User: The target is a bacterial protein of the polyketide cyclase / dehydrase and lipid transport family.

Target sequence: MGDCYNKIEIHSPISDVWNTISNFHDMTWATGVTINVSKVGDKEGTEIGAKRVINGAIHETLTNFDPEKFTFSYSIDHGSGPVSNFVRNYFVVVKLTSTESGTLVEWHSSFESDNDNDVKGFIYPMYSTLLSALKKTLS

Starting minibinder, 77 residues: SDTDEVLAAFNAGVADIALTVAAEASSEKEAEEVMAKGYLLAKKKRKEFLKEAPKMNKKEMEEFANKLLKELEKELQ

Here is the predicted structure of the unmutated complex.
Amino acid sequence: MGDCYNKIEIHSPISDVWNTISNFHDMTWATGVTINVSKVGDKEGTEIGAKRVINGAIHETLTNFDPEKFTFSYSIDHGSGPVSNFVRNYFVVVKLTSTESGTLVEWHSSFESDNDNDVKGFIYPMYSTLLSALKKTLS
Amino acid sequence: SDTDEVLAAFNAGVADIALTVAAEASSEKEAEEVMAKGYLLAKKKRKEFLKEAPKMNKKEMEEFANKLLKELEKELQ
Repeated sequence: MGDCYNKIEIHSPISDVWNTISNFHDMTWATGVTINVSKVGDKEGTEIGAKRVINGAIHETLTNFDPEKFTFSYSIDHGSGPVSNFVRNYFVVVKLTSTESGTLVEWHSSFESDNDNDVKGFIYPMYSTLLSALKKTLS
Repeated sequence: SDTDEVLAAFNAGVADIALTVAAEASSEKEAEEVMAKGYLLAKKKRKEFLKEAPKMNKKEMEEFANKLLKELEKELQ
């Protein structure tokens, strides 16, 4: 089983960071990154079961949402074409923690693959870029 | 290390290119193909970079990484 871990410290209160990232259908915080989010189905972006498509290619479902603990989780369903041949059982846990200087954002990925290092080499920089954009947006 | 720093910048560039090209695709199928192709090209270019990087100083590594990014962008489009 493979995993990937990304983190960033943001100098903003946890409620501001949470309000920015917690809508599954709203990634407008990813400024400077080309991210298009399409809502699928009738569930809202804070409801478990909410679905989205990222850049017309990645189909994701919100599997956990806990605003009191500042965490949400999602899985990749399908639609990544040959990527689904490289990665199985992909899911993500996002968690915020208050710090003395702001908020620690943690982005944990888990997956099964035939070569975990190749998968990490692809997904780590994608999340690193997204977290840097989040920090810039909240600066 | 210098190698790790340059590789991190390279990987960030790959992510930006792949996301941008996928967002500009004319269909879901094309966007999926672009992401899959981007994954495979990134793997290939990262391997090329790591093979040659021990033979280079930091400036040479940066120039080589930028060349690989341009190649990836061209091949992906």

Where does the binder sit?

Expert: Its first two helices lie against a site that includes the target's helical residues Pro82, Phe86, Phe122, Pro125 and Met126, along with nearby strand and loop residues. Every structure and outcome here comes from computation, with no laboratory measurement behind it.

User: What happens with lysine in place of Thr20, on the binder's first helix?

Expert: It is predicted to bind better. Threonine hydrogen-bonds to the target's Thr34, whereas lysine rests against it, and the binder's Ala42 loses contact with target Phe122. These contacts don't readily explain the gain. This variant becomes the current lead.

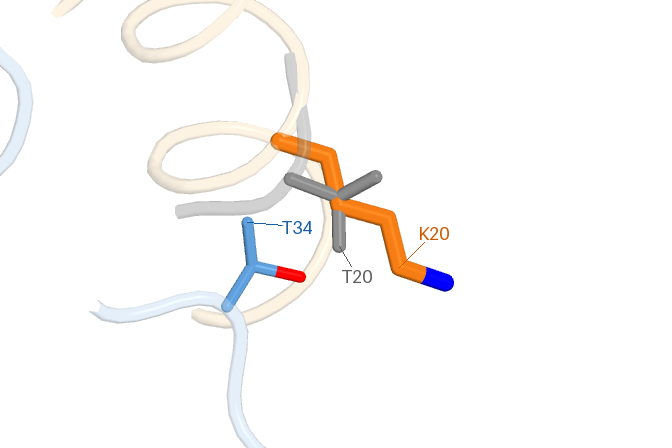
Lysine in place of Thr20 beside target Thr34, with the old side chain gray, the new one orange and the target's residues blue. The close-ups each come from a single predicted structure, whose polar contacts are dashed; the discussion ignores those that don't recur across predictions.

User: And valine in place of Ala18, on the same helix?

Expert: Predicted affinity rises. Alanine only grazes the target's Phe122, while valine nestles against both Phe122 and Met126, and the binder's Ala42 regains its contact. The larger nonpolar side chain probably fills spare room. Valine is kept.

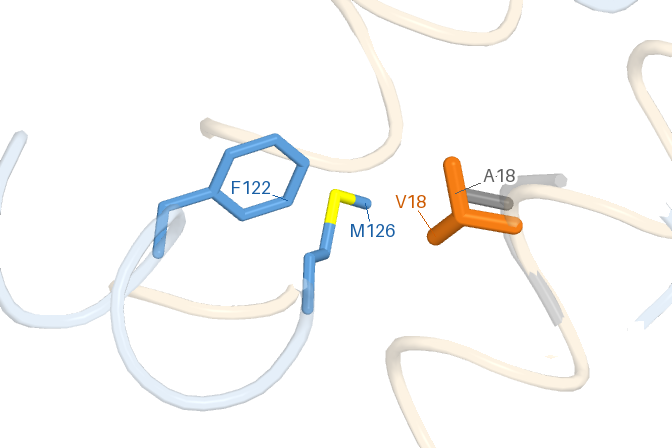
Valine in place of Ala18, with target Phe122 and Met126.

User: What about tryptophan in place of Leu19, next door?

Expert: This is a poorer predicted binder. Leucine lies against the target's Ile35 and makes a backbone hydrogen bond to Asn55. Tryptophan trades both for contacts with Ile54, Asn55 and Met126, and the binder's Arg46 leaves target Gly121. The bulky ring may force a different fit, so leucine stays.

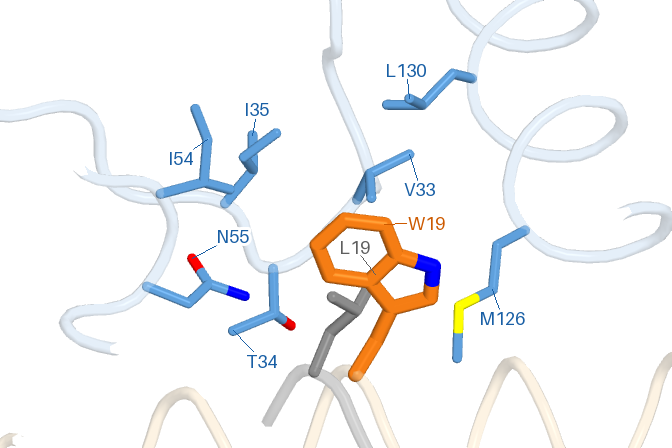
Tryptophan in place of Leu19, with target residues including Ile35, Ile54, Asn55 and Met126.

User: How does valine in place of Glu32 fare, on the second helix?

Expert: It is predicted to impair binding. Glutamate stretches along the target's Gly81, Pro82 and Val83, but valine meets only Ala57, apparently lacking the reach. The current lead keeps glutamate.

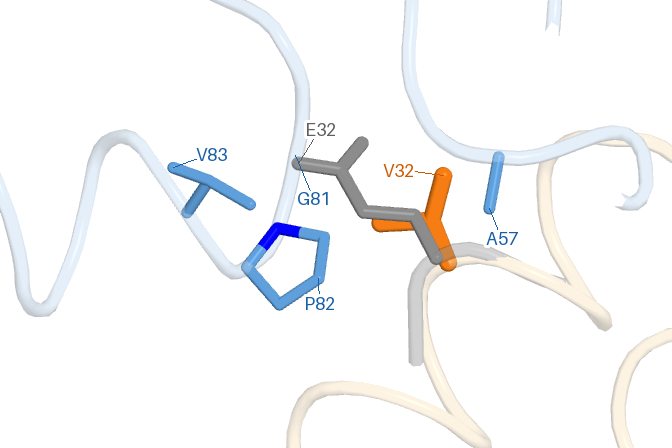
Valine in place of Glu32, with target Ala57, Gly81, Pro82 and Val83.

User: And glutamate in place of Met35, a turn further along?

Expert: Predicted affinity falls sharply. Methionine sits against the target's Ile58, and the variant cannot be placed reliably on the target. Burying a charge in largely nonpolar surroundings is a likely cost. Methionine remains.

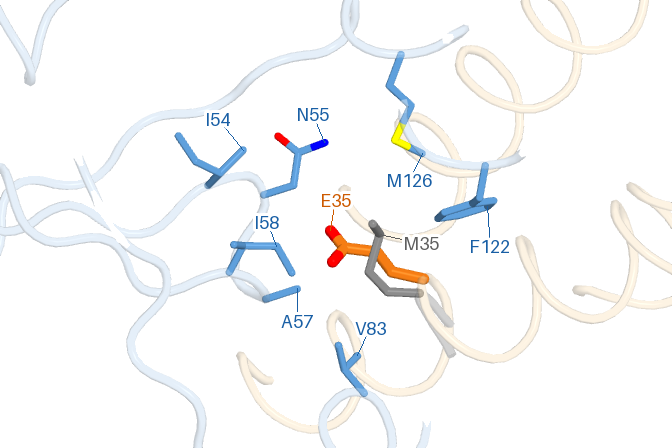
Glutamate in place of Met35, laid onto the earlier design's pose, with target residues including Ile58, Val83 and Phe122.

User: Back on the first helix, what does serine in place of Leu19 do?

Expert: It is predicted to bind far worse, and no dependable bound arrangement emerges. Small, polar serine presumably cannot replace leucine's hydrophobic contact with the target's Ile35. The change is dropped.

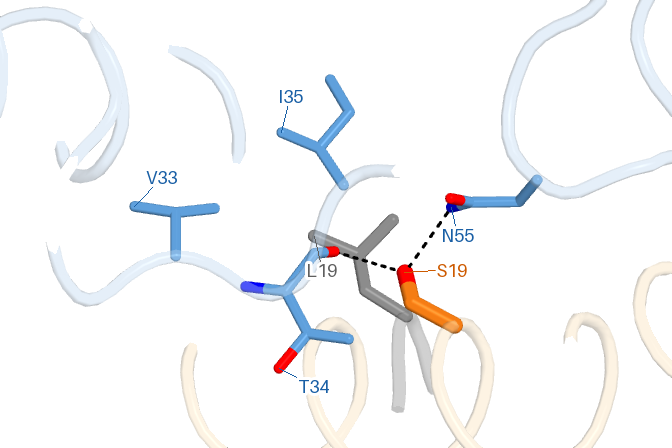
Serine in place of Leu19, with target Val33, Thr34, Ile35 and Asn55.

User: What about serine in place of Ala36, on the second helix?

Expert: This step is predicted to be deleterious. Alanine fits against the target's Pro82, while serine only brushes Pro82, Asn85 and Phe86. The binder's Val18 also loses target Met126. A hydroxyl may suit the nonpolar proline ring less well than a plain methyl, and alanine stays.

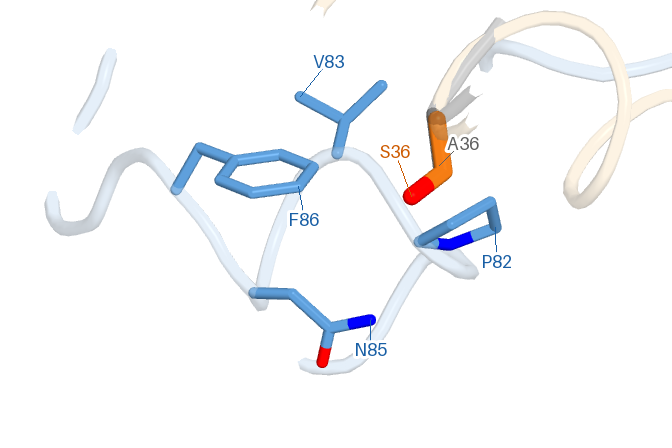
Serine in place of Ala36, with target Pro82, Val83, Asn85 and Phe86.

User: And tryptophan in place of Tyr39, on that helix too?

Expert: That makes a much poorer predicted binder. Tyrosine lodges among the target's Phe86, Asp118, Val119 and Phe122. The variant's placement is too uncertain to read contacts from, but the double ring may be the wrong size or shape for this space. Tyrosine is retained.

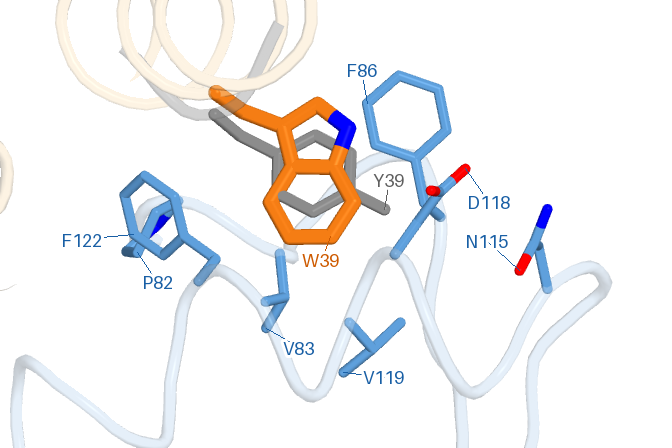
Tryptophan in place of Tyr39, with target residues including Phe86, Asp118, Val119 and Phe122.

User: How about phenylalanine in place of Leu19?

Expert: Predicted affinity falls. Phenylalanine preserves the contact with target Ile35 and the backbone hydrogen bond to Asn55, and adds Met126. However, the binder's Val18 loses Met126, and its Ala42 loses target Phe122. The ring seems to gain its contact at the expense of packing elsewhere, so the current lead keeps leucine.

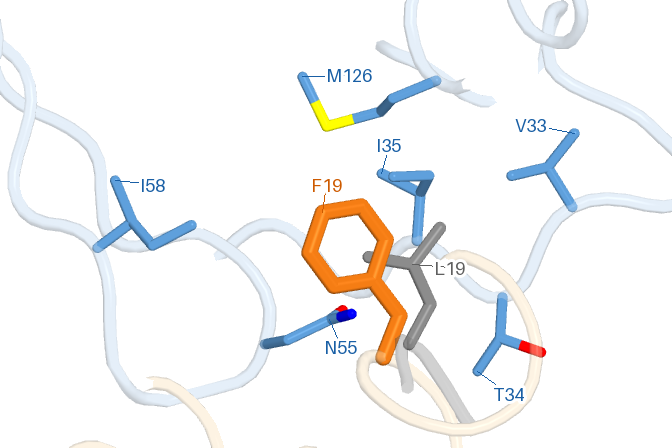
Phenylalanine in place of Leu19, with target residues including Ile35, Asn55 and Met126.

User: What comes of glutamate in place of Ala12, on the first helix?

Expert: It is predicted to improve binding. Alanine scarcely reaches the target's Pro125 and Thr129, whereas glutamate hydrogen-bonds to Ser128. A carboxylate is a good partner for a serine hydroxyl, which plausibly explains the gain. The change joins the current lead.

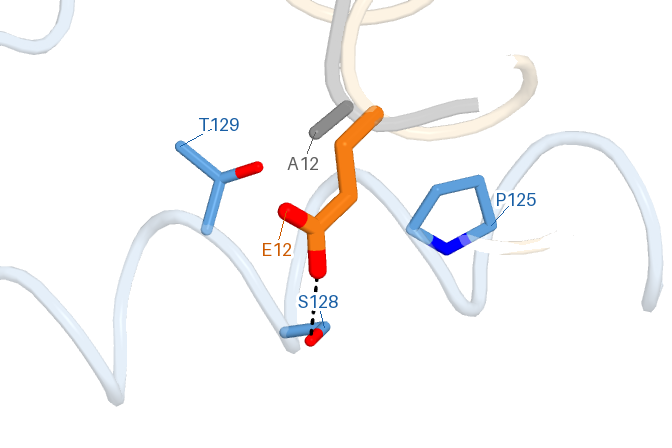
Glutamate in place of Ala12, with target Pro125, Ser128 and Thr129.

User: And methionine in place of Leu40, on the second helix?

Expert: This step is predicted to be neutral. Leucine leans on the target's Phe86, and methionine makes no consistent contact, suggesting that this interaction contributes little. Leucine stays.

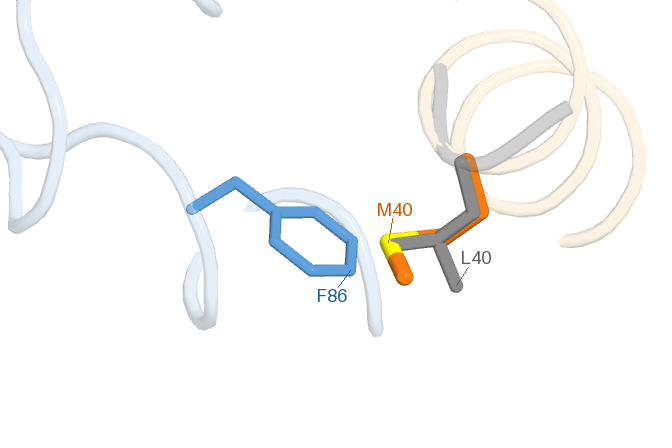
Methionine in place of Leu40, with target Phe86.

User: What does arginine in place of Tyr39 do?

Expert: It is predicted to impair binding severely, leaving no trustworthy model of the complex. Arginine could in principle pair with the target's Asp118, but tyrosine also meets the nonpolar Phe86, Val119 and Phe122. Taken with tryptophan, this suggests that both shape and chemistry matter here. The change is set aside.

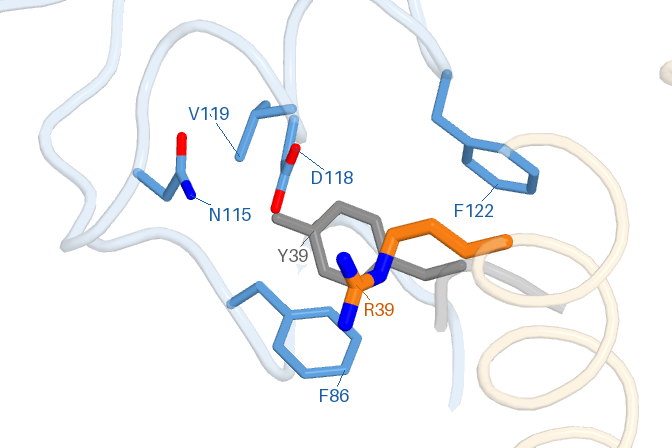
Arginine in place of Tyr39, with target Phe86, Asn115, Asp118, Val119 and Phe122.

User: What about glutamine in place of Val18?

Expert: The variant is predicted to bind far worse. Glutamine still meets the target's Phe122 but loses Met126. The binder's Glu32 also parts from target Pro82 and Val83, and its Tyr39 from Val119. A polar amide in this hydrophobic patch may unsettle the second helix's fit as well. Valine remains.

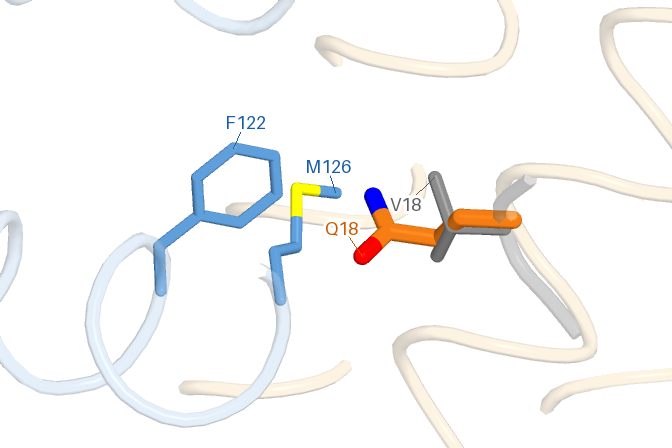
Glutamine in place of Val18, with target Phe122 and Met126.

User: And methionine in place of Asn11, on the first helix?

Expert: This is a better predicted binder. Both residues contact the target's Pro125, but nonpolar methionine probably suits its ring better. The binder's Glu12 now touches Pro125 too, while its Arg46 loses target Gly121. Methionine is carried forward.

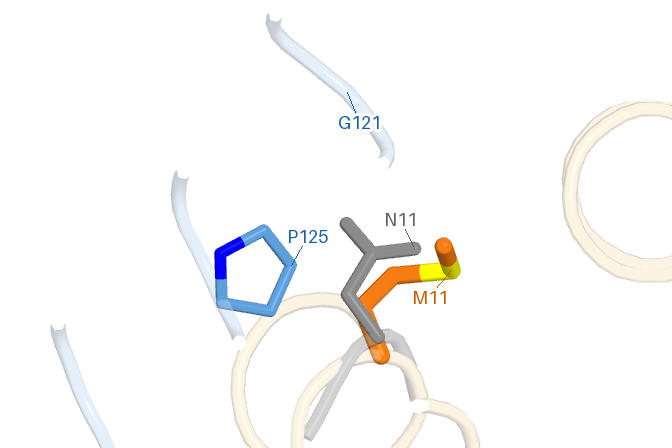
Methionine in place of Asn11, with target Gly121 and Pro125.

User: How does arginine in place of Ala15 fare, one turn along?

Expert: It is predicted to be strongly deleterious. Alanine tucks against the target's Pro125 and Met126, where a long, charged side chain likely has no room. The variant has no reliable bound position, and alanine is kept.

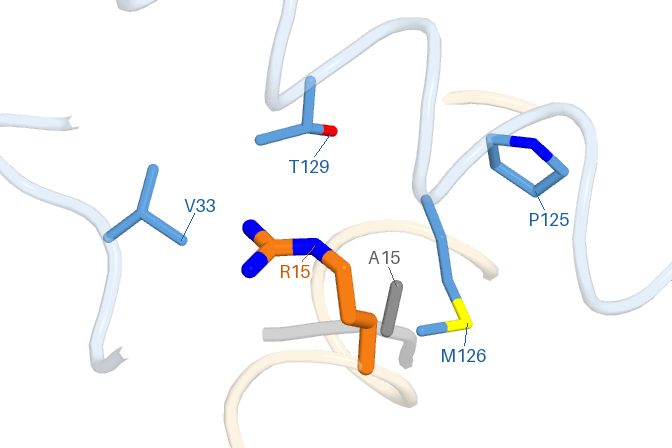
Arginine in place of Ala15, with target Val33, Pro125, Met126 and Thr129.

User: And lysine in place of Arg46, on the second helix?

Expert: Predicted affinity is about unchanged. Arginine has no persistent target contact in the current lead, and lysine merely skims the target's Gly121, so the position looks peripheral. Arginine stays.

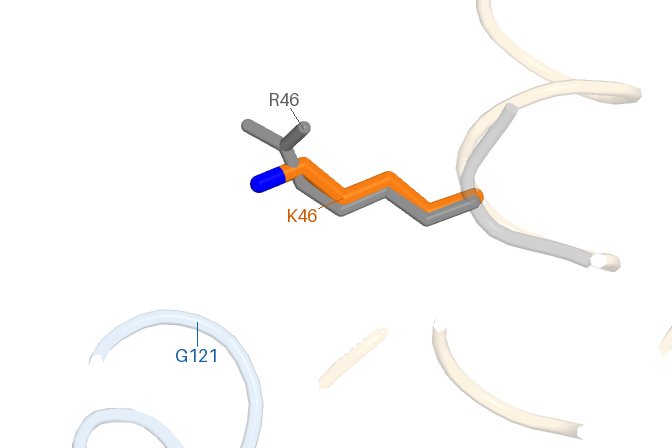
Lysine in place of Arg46, with target Gly121.

User: Which design ranks highest overall?

Expert: The one with methionine in place of Asn11, glutamate in place of Ala12, valine in place of Ala18 and lysine in place of Thr20. It is predicted to bind far better than the start, and its interface is modelled with confidence.

Its sequence: SDTDEVLAAFMEGVADIVLKVAAEASSEKEAEEVMAKGYLLAKKKRKEFLKEAPKMNKKEMEEFANKLLKELEKELQ

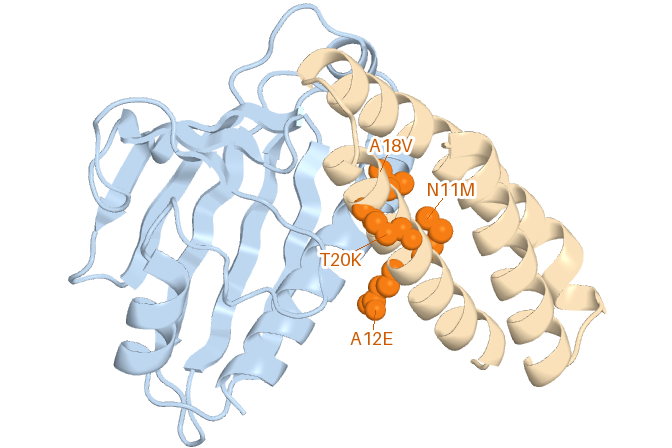
The whole final complex, with the target pale blue, the binder pale orange and the side chains that differ from the start as orange spheres.

User: So what does this target want from a binder?

Expert: The predictions favor closely fitted nonpolar side chains at the center. On the binder's first helix, that means methionine at 11 against target Pro125, a small alanine at 15 against Pro125 and Met126, valine at 18 against Phe122 and Met126, and leucine at 19 against Ile35 and Met126. On the second, they favor methionine at 35, which meets target Phe122 in this design, alanine at 36 against Pro82, and tyrosine at 39 between Phe86 and Phe122.

Around that center, they favor long polar side chains: glutamate at 12 for target Ser128, glutamate at 32 along Gly81 to Val83, and lysine at 20, though it has no clear contact in the final model. The binder's Glu28 hydrogen-bonds to target His59 and its Lys43 forms a salt bridge with Asp118, but no step tests either. Positions 40 and 46 appear to tolerate conservative changes.

The predictions disfavor polar or charged replacements at 15, 18, 19, 35 and 36, aromatic rings at 19, a short valine at 32, and tryptophan or arginine at 39.